Mutating an antibody against a Medicago truncatula protein

The target was a putative non-specific serine/threonine protein kinase from Medicago truncatula, or possibly one domain of it. Its binding site was made mostly of loops and strands. All structures and outcomes here were computed predictions, untested by experiment.

Target sequence: MFDSPTHDLRGTVSPNLGNLSFLVILDLKNNSFGGQLPTELCSLCRLKVLDFSYNEFVGGIPNALGDLSQLQYLYLGANNFSGFLPQSIGNLRRLKVLKIGNNKLSRLIPQTISNMSSLEYLGLPFNYFSGGK

Starting antibody Fv: VH: QVQLQESGPGLVKPSETLSLTCSVSGGSISRHAWTWIRQPPGKGLEWVGYITLKDYTNYNPSLKSRITISVAPSKNHFSLELTSMTAADTAVYYCARSEDFDNLYFDYWGQGTLVTVSS VL: DIVMTQSPVSLPVTPGEPASISCNSSQSLSITKRFISLDWYLQKPGQSPKLMIYLASRRAFGVPDRFSGSGSGTDFTLKISRVEAEDVGVYYCMQELQFPLTFGPGTRVDIK

The predicted pose of the binder on its target:
């Protein structure tokens, strides 16, 4: 478990964090991390909790995030993520909570979310998602 | 079990600033979203605004720059300041909690405090 | 702003009978068919509001199964299968889709 939720840490997340294949919980909530998510984090095959909320991340949410087959809780809210919520989010068959509010995400919410039968909560407010009624 | 309690003056003169405090017990102010909601007598509910981690706030545009919501973590309190009070601001003021800014259903409420604006 | 409306304004009820309250929004509150940003509160006389239903259909902790919520898009319903005397008060719907958060004007439920 790697947990630094209340420190005011700065910088970027190293791609080498993806080498910690034993991680079940990765919690960097409420820091000042910036830059893009390294796609190497998507190799953390045992990860159940990913919380990067309340940081300064930018860029897109990687398609490869859908490879985190054990993930149950995904918190990316209160950052500067942009682009789309990728279709591969629907691959997260164990996901119970998805919170990505307060970012700069755009376009339609993926229809693959309908396939996420374990999902108990979906938090999307404060983005630029279009149309999707 | 989380409990919220509003405190502050019950009477405010026109043009003065309202200052209310919400005391939180049974939980930490350093988590969740903390909200003010008001209800004019005999009327419906109006969302005022909230504060979260990193002092992120969101305020009702109808009250614009008159609102300041802040946290005193050492006292486990959060507060509301509402400037330039008028008779239209007479209401019962509630504090409330939600899990965060993206779970905005309020699972705990204070008992409310009536604030009357009169000369 | 998303405008919320409710009907009826007042609903006299007989204990033991069902009751139904409508809420409508000026735009869709459905993120998906399963995730709908609509909540219901009950304010009993002299009390603060209490969360009853969240996300259109989920009962809050401690809320009896006689309460159910349904609806999607712009049209929502709160139902009480068998009204009890303790169910009197004003029921408010609220949208949590976008800011400012807005409440419906309320439906007063009273015993006949």
């Amino acid at each position: 478990m790697f947990d630094s939720p209340t420190h005011d840490l700065r910088g970027t997340v190293s791609p080498n964090l993806g080498n910690l294949s034993f991680l079940v919980i990765l919690d960097l909530k409420n820091n000042s991390f910036g830059g893009q998510l390294p796609t190497e984090l998507c190799s953390l095959c045992r990860l159940k909790v990913l919380d990067f909320s309340y940081n300064e991340f930018v860029g897109g949410i990687p398609n490869a995030l859908g490879d985190l087959s054990q993930l149950q809780y995904l918190y990316l809210g209160a950052n500067n993520f942009s682009g789309f919520l990728p279709q591969s989010i629907g691959n997260l068959r164990r996901l119970k909570v998805l919170k990505i509010g307060n970012n700069k995400l755009s376009r339609l919410i993926p229809q693959t979310i309908s396939n996420m039968s374990s999902l108990e909560y979906l938090g999307l407010p404060f983005n630029y998602f279009s149309g999707g009624k | 079990q989380v409990q919220l309690q509003e405190s502050g003056p019950g009477l405010v003169k026109p043009s003065e600033t309202l200052s209310l405090t919400c005391s939180v017990s049974g939980g930490s102010i350093s988590r969740h979203a903390w909200t003010w909601i008001r209800q004019p007598p005999g009327k419906g509910l109006e969302w005022v605004g909230y504060i979260t981690l990193k002092d992120y706030t969101n305020y009702n545009p109808s009250l614009k720059s008159r609102i300041t919501i802040s946290v005193a973590p050492s006292k486990n309190h959060f507060s509301l300041e509402l400037t330039s009070m008028t008779a239209a601001d007479t209401a019962v003021y509630y504090c409330a909690r939600s899990e965060d800014f993206d779970n905005l259903y309020f699972d705990y409420w204070g008992q409310g405090t009536l604030v009357t604006v009169s000369s | 702003d998303i405008v919320m409306t409710q009907s009826p304004v007042s609903l006299p009820v007989t204990p033991g009978e069902p009751a139904s309250i409508s809420c409508n929004s000026s735009q869709s509150l459905s993120i998906t068919k399963r995730f709908i940003s609509l909540d219901w509160y009950l304010q009993k006389p002299g009390q603060s509001p209490k969360l009853m239903i969240y996300l259109a259909s989920r009962r809050a902790f401690g809320v009896p199964d006689r309460f159910s919520g349904s609806g999607s898009g712009t049209d929502f319903t709160l139902k009480i299968s068998r009204v009890e005397a303790e169910d009197v008060g004003v029921y408010y719907c609220m949208q949590e889709l976008q800011f400012p958060l807005t409440f419906g004007p309320g439906t007063r439920v009273d015993i006949k």

HC and LC denote the antibody's heavy and light chains, numbered sequentially rather than by an antibody scheme. Initially, HC loops CDR-H2 and CDR-H3 gathered around target Y54, while LC loop CDR-L1 lay along target L119 to L122. Each round mutated the incumbent, the best design so far.

1. LC S to Y at position 28 and LC R to Y at position 58 were together disfavored by the calculation. LC Y28 rested against target G132 and K133, but LC Y58 found no stable partner, whereas the arginine had hydrogen-bonded to the target E120 backbone. The added packing may not have repaid that loss, and the starting design remained the incumbent.

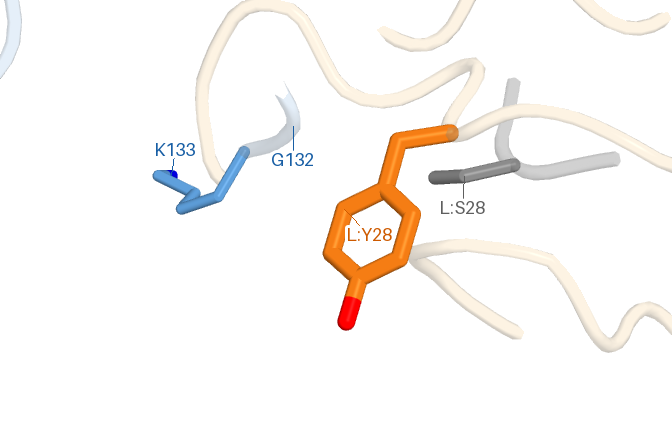
LC S to Y at position 28 is shown with the old side chain gray, the new one orange, and target G132 and K133 blue. In every panel, a dashed line is a polar contact in that particular model; only those that persist from model to model count as bonds in the text.

2. Pairing LC T to V at position 32 with LC R to Y at position 34 was strongly disfavored. The arginine had hydrogen-bonded to the backbone of target M116 and L119, which a rigid ring might struggle to reproduce. The mutant could not be placed reliably on the target, so no new contacts could support that explanation.

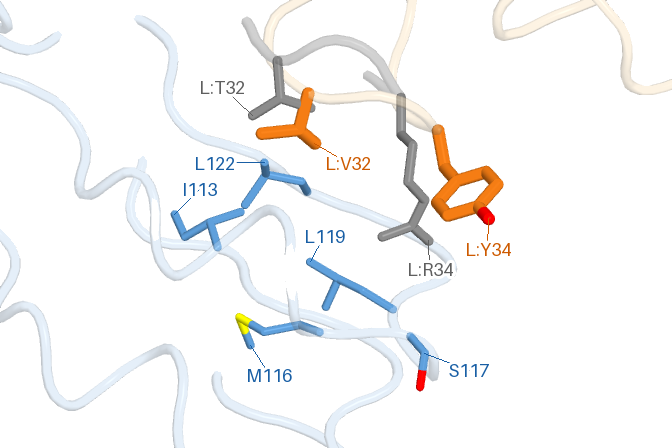
LC T to V at position 32 and R to Y at position 34 are shown with target I113, M116, L119 and L122.

3. HC Y to R at position 56 and HC F to Y at position 101 were favored by the calculation and carried forward. HC R56 stayed against target A78 and added hydrogen bonds to target N79 and N102. HC Y101 kept much of the phenylalanine's packing and bonded to the target G77 backbone. Both plausibly satisfied exposed polar groups in these loops, though their contributions were not separated.

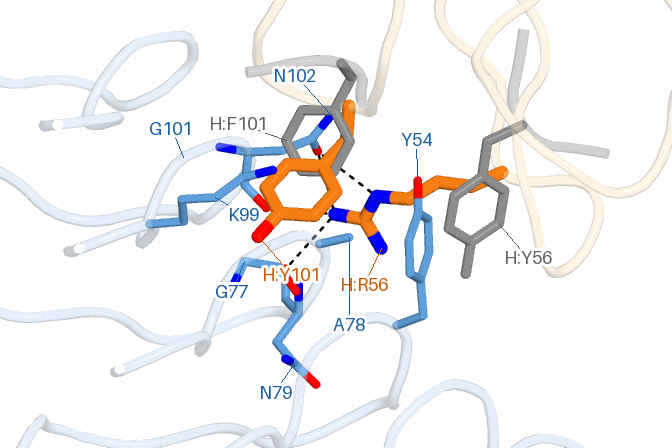
HC F to Y at position 101 and Y to R at position 56 are shown with target Y54, G77, A78, N79 and N102.

4. With HC Y to K at position 101 and LC F to L at position 35, the design was heavily disfavored. No trustworthy complex emerged. The mutations removed rings that had covered the target surface around G77 and along L119 to L122. The lysine may also have been repelled by target K99.

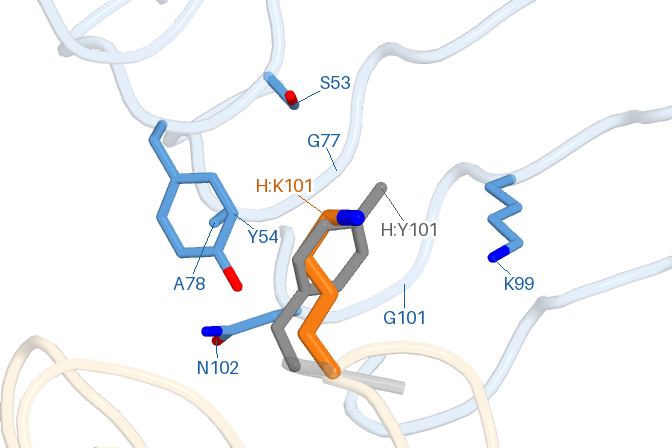
HC Y to K at position 101 is shown among target Y54, G77, A78 and K99.

5. LC R to K at position 34, combined with LC F to K at position 99, was favored, giving a new incumbent. LC K34 preserved the hydrogen bond to the target L119 backbone, and LC K99 still leaned on target F126, as lysine's long hydrocarbon stem allows. HC W47, Y50 and N58 also closed against target F126, so the benefit may have been indirect.

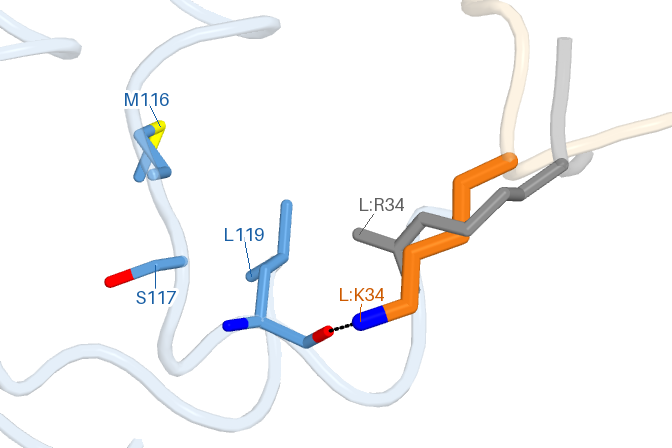
LC R to K at position 34 is shown near target M116, S117 and L119.

6. This round combined HC D to T at position 100 with LC R to T at position 58, and the calculation disfavored it. HC D100 had contacted target Y54 and formed a salt bridge with target K99, whereas threonine offered that lysine only a hydrogen bond. Since LC R58 had merely grazed the target, the lost charge pair seemed the likelier cause.

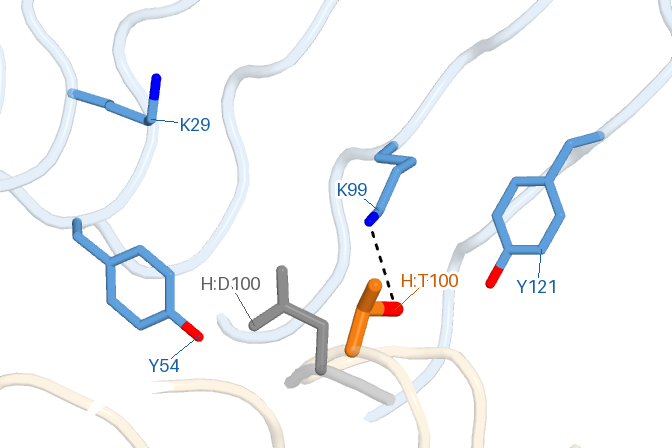
HC D to T at position 100 is shown with target K29, Y54, K99 and Y121.

7. HC L to S at position 104 and LC I to F at position 31 were disfavored. The small serine gave up most of leucine's packing against target P125 and F126, while LC F31 kept target L124 but traded target L122 for I109. Hydrogen bonds from CDR-H3 to target K99 and Y121 also disappeared, suggesting a wider disturbance of the fit.

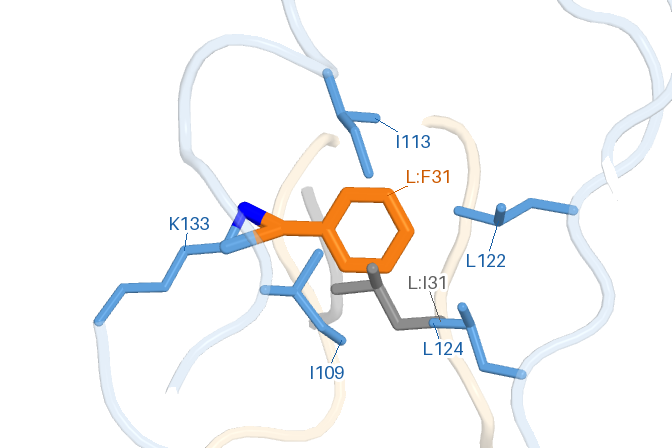
LC I to F at position 31 is shown near target I109, L122 and L124, with the old binder overlaid on the new pose.

8. HC K to R at position 54 and HC Y to A at position 101 made no appreciable difference, so the incumbent stayed. The arginine kept the salt bridge to target D8 and added packing against target N30 and N31. Alanine lost the ring's broad contacts, although its backbone bonded to target Y54. New hydrogen bonds from HC D102 may have helped compensate, but the contacts did not fully explain this tolerance.

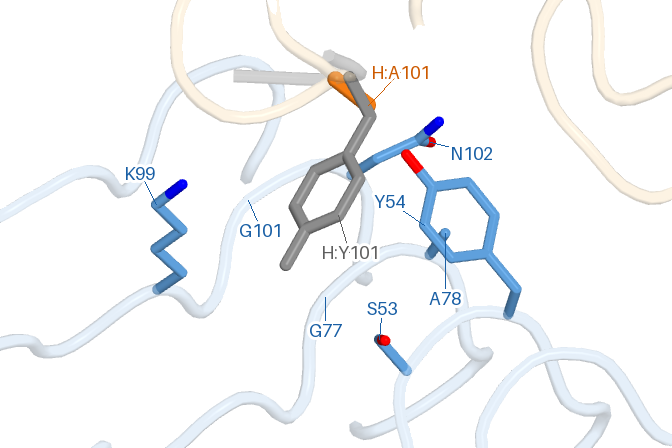
HC Y to A at position 101 is shown among target Y54, G77, A78 and G101.

9. The combination of HC N to Y at position 58 and LC K to F at position 34 was disfavored by the calculation. HC Y58 lost the asparagine's contact with target F126. LC F34 lay against target I113 and L119, but its side chain could not donate the lysine's hydrogen bond. As in round 2, this suggested that a flexible donor suited the target backbone better than a ring.

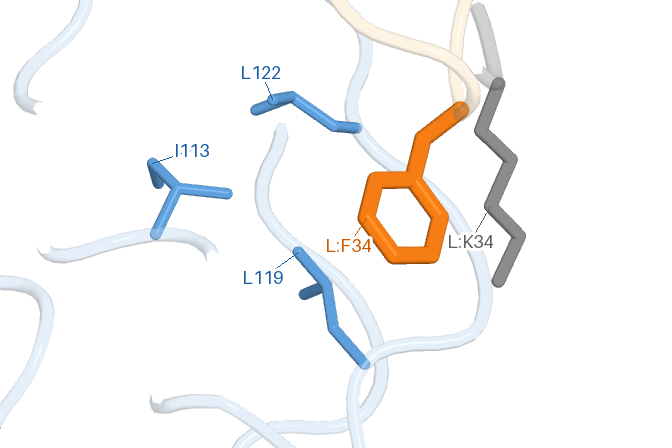
LC K to F at position 34 is shown near target I113, L119 and L122, with the old binder overlaid on the new pose.

10. HC T to V at position 52 and LC F to Y at position 35 came out about level with the incumbent and were not kept. Valine, similar in shape to threonine, still touched target Y54. LC Y35 retained the ring's packing and added hydrogen bonds to the backbone of target L119 and E120. Such bonds may only have repaid the cost of removing the hydroxyl from water.

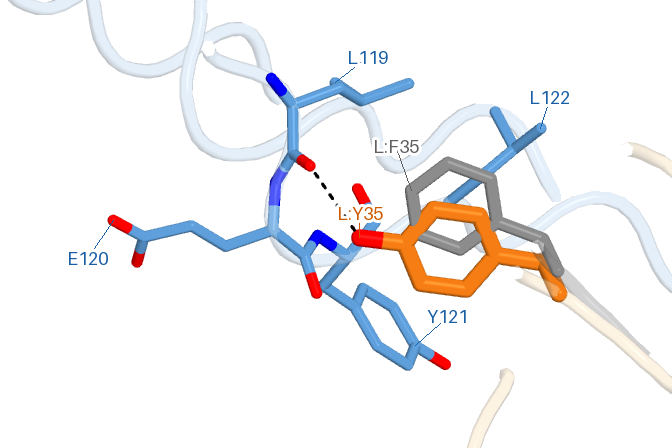
LC F to Y at position 35 is shown along target L119, E120, Y121 and L122.

11. HC L to N at position 53, together with HC Y to R at position 101, was strongly disfavored. HC N53 stayed against target Y54 and gained a hydrogen bond to target N30, but HC R101 kept only target Y54 of the tyrosine's partners. Because alanine had been tolerated, positive charge near target K99 was a better candidate explanation than loss of the ring alone.

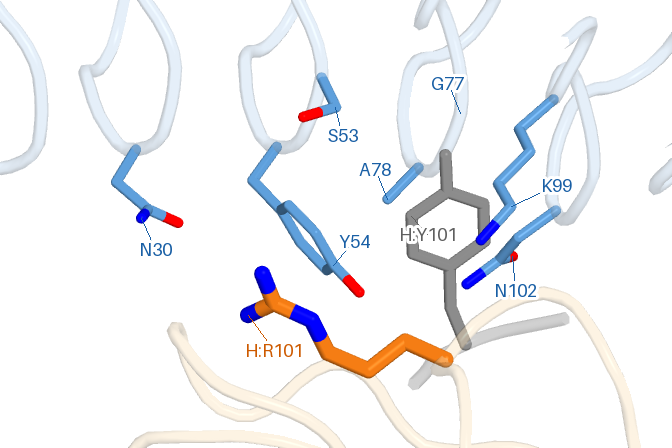
HC Y to R at position 101 is shown among target Y54, G77, A78 and K99.

12. HC D to N at position 102 came with LC L to R at position 101, and the calculation favored the pair, which joined the incumbent. HC N102 gave up the aspartate's salt bridge to target K99 and bonded to the target G101 backbone, while HC E99 took up a salt bridge with that lysine. LC R101 reached target P125 as well as F126, perhaps covering that patch more fully.

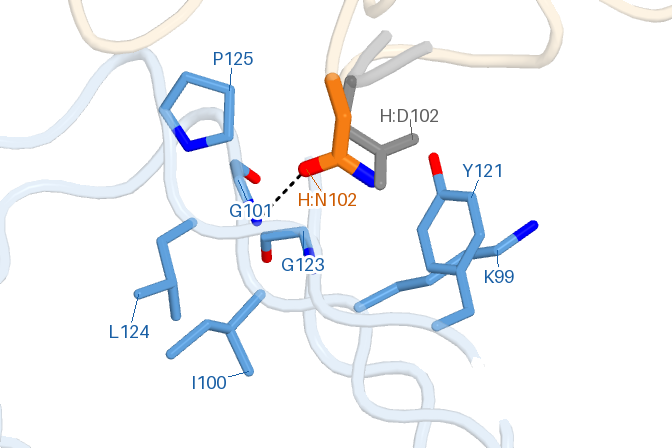
HC D to N at position 102 is shown with target K99, G101, G123 and P125.

13. HC T to Y at position 52 and LC S to T at position 28 were disfavored by a wide margin. The tyrosine reached target A78 as well as Y54, but nearby HC K54 lost its links to target D8, N30 and the N31 backbone, suggesting that the bulky ring displaced the loop. LC T28 also lost the serine's backbone hydrogen bond to target G132.

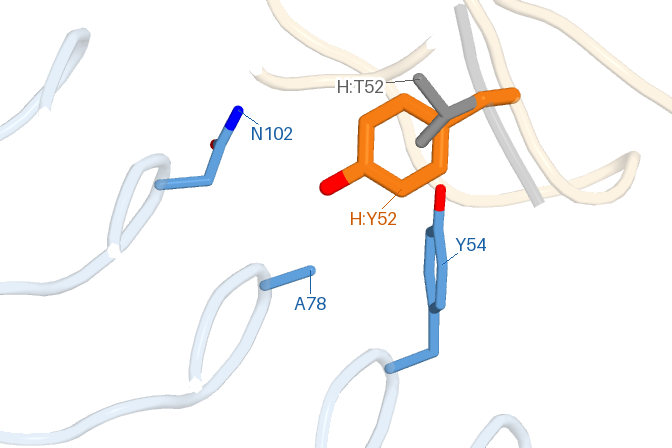
HC T to Y at position 52 is shown beside target Y54, A78 and N102.

14. For HC L to E at position 104 with LC T to V at position 32, the calculation showed no clear preference, and the incumbent stood. Glutamate exchanged packing against target Y121 and P125 for a hydrogen bond to that tyrosine. Valine extended its contact from target I113 to Q111 and S114. Its tolerance here pointed toward LC Y34 as the problem in round 2, although the background differed.

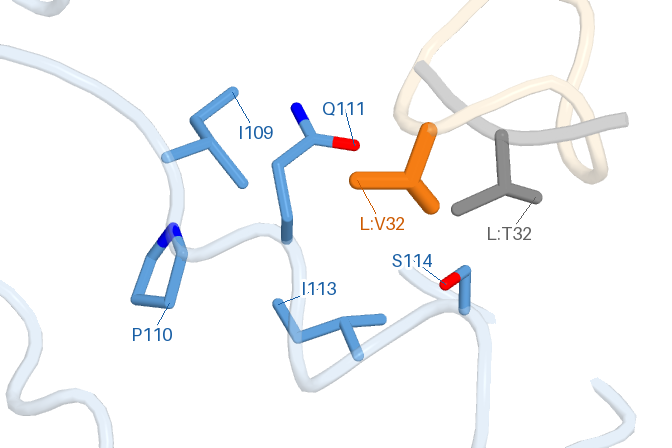
LC T to V at position 32 is shown near target Q111, I113 and S114.

15. HC T to A at position 52 and HC N to D at position 102 were neither favored nor disfavored, and were not adopted. Alanine still touched target Y54, and the restored aspartate bonded to target Y121 instead of G101. This hinted that LC R101 had mattered more in round 12, though no variant isolated it.

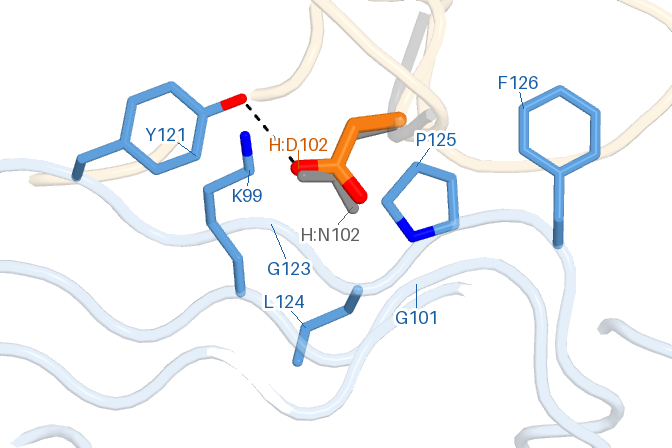
HC N to D at position 102 is shown with target G101, Y121, G123 and P125.

The best design overall came from round 12: VH: QVQLQESGPGLVKPSETLSLTCSVSGGSISRHAWTWIRQPPGKGLEWVGYITLKDRTNYNPSLKSRITISVAPSKNHFSLELTSMTAADTAVYYCARSEDYNNLYFDYWGQGTLVTVSS VL: DIVMTQSPVSLPVTPGEPASISCNSSQSLSITKKFISLDWYLQKPGQSPKLMIYLASRRAFGVPDRFSGSGSGTDFTLKISRVEAEDVGVYYCMQELQKPRTFGPGTRVDIK

It carried HC R56, Y101 and N102 with LC K34, K99 and R101. The calculation strongly favored it over the start and modelled its interface confidently.

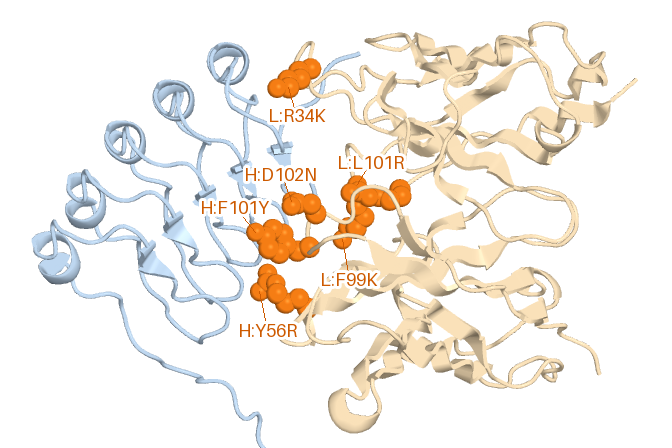
The whole final complex is shown with the target pale blue, the binder pale orange, and side chains that differ from the start as orange spheres.

Because mutations came in pairs, the preferences at single positions remained inferences. The predictions favored acidic side chains at HC 99 and 100 facing target K99, and a basic one at HC 54 facing target D8. Long hydrogen-bond donors at HC 56 and LC 34 suited the target's exposed backbone. Packing came from HC Y101 near target Y54 and G77, although alanine was tolerated there, and from an aromatic ring at LC 35. HC W47, Y50 and N58 joined LC K99 and R101 around target F126. The predictions also favored keeping HC 52 small and avoiding positive charge at HC 101, rings at LC 34, and loss of the acid at HC 100.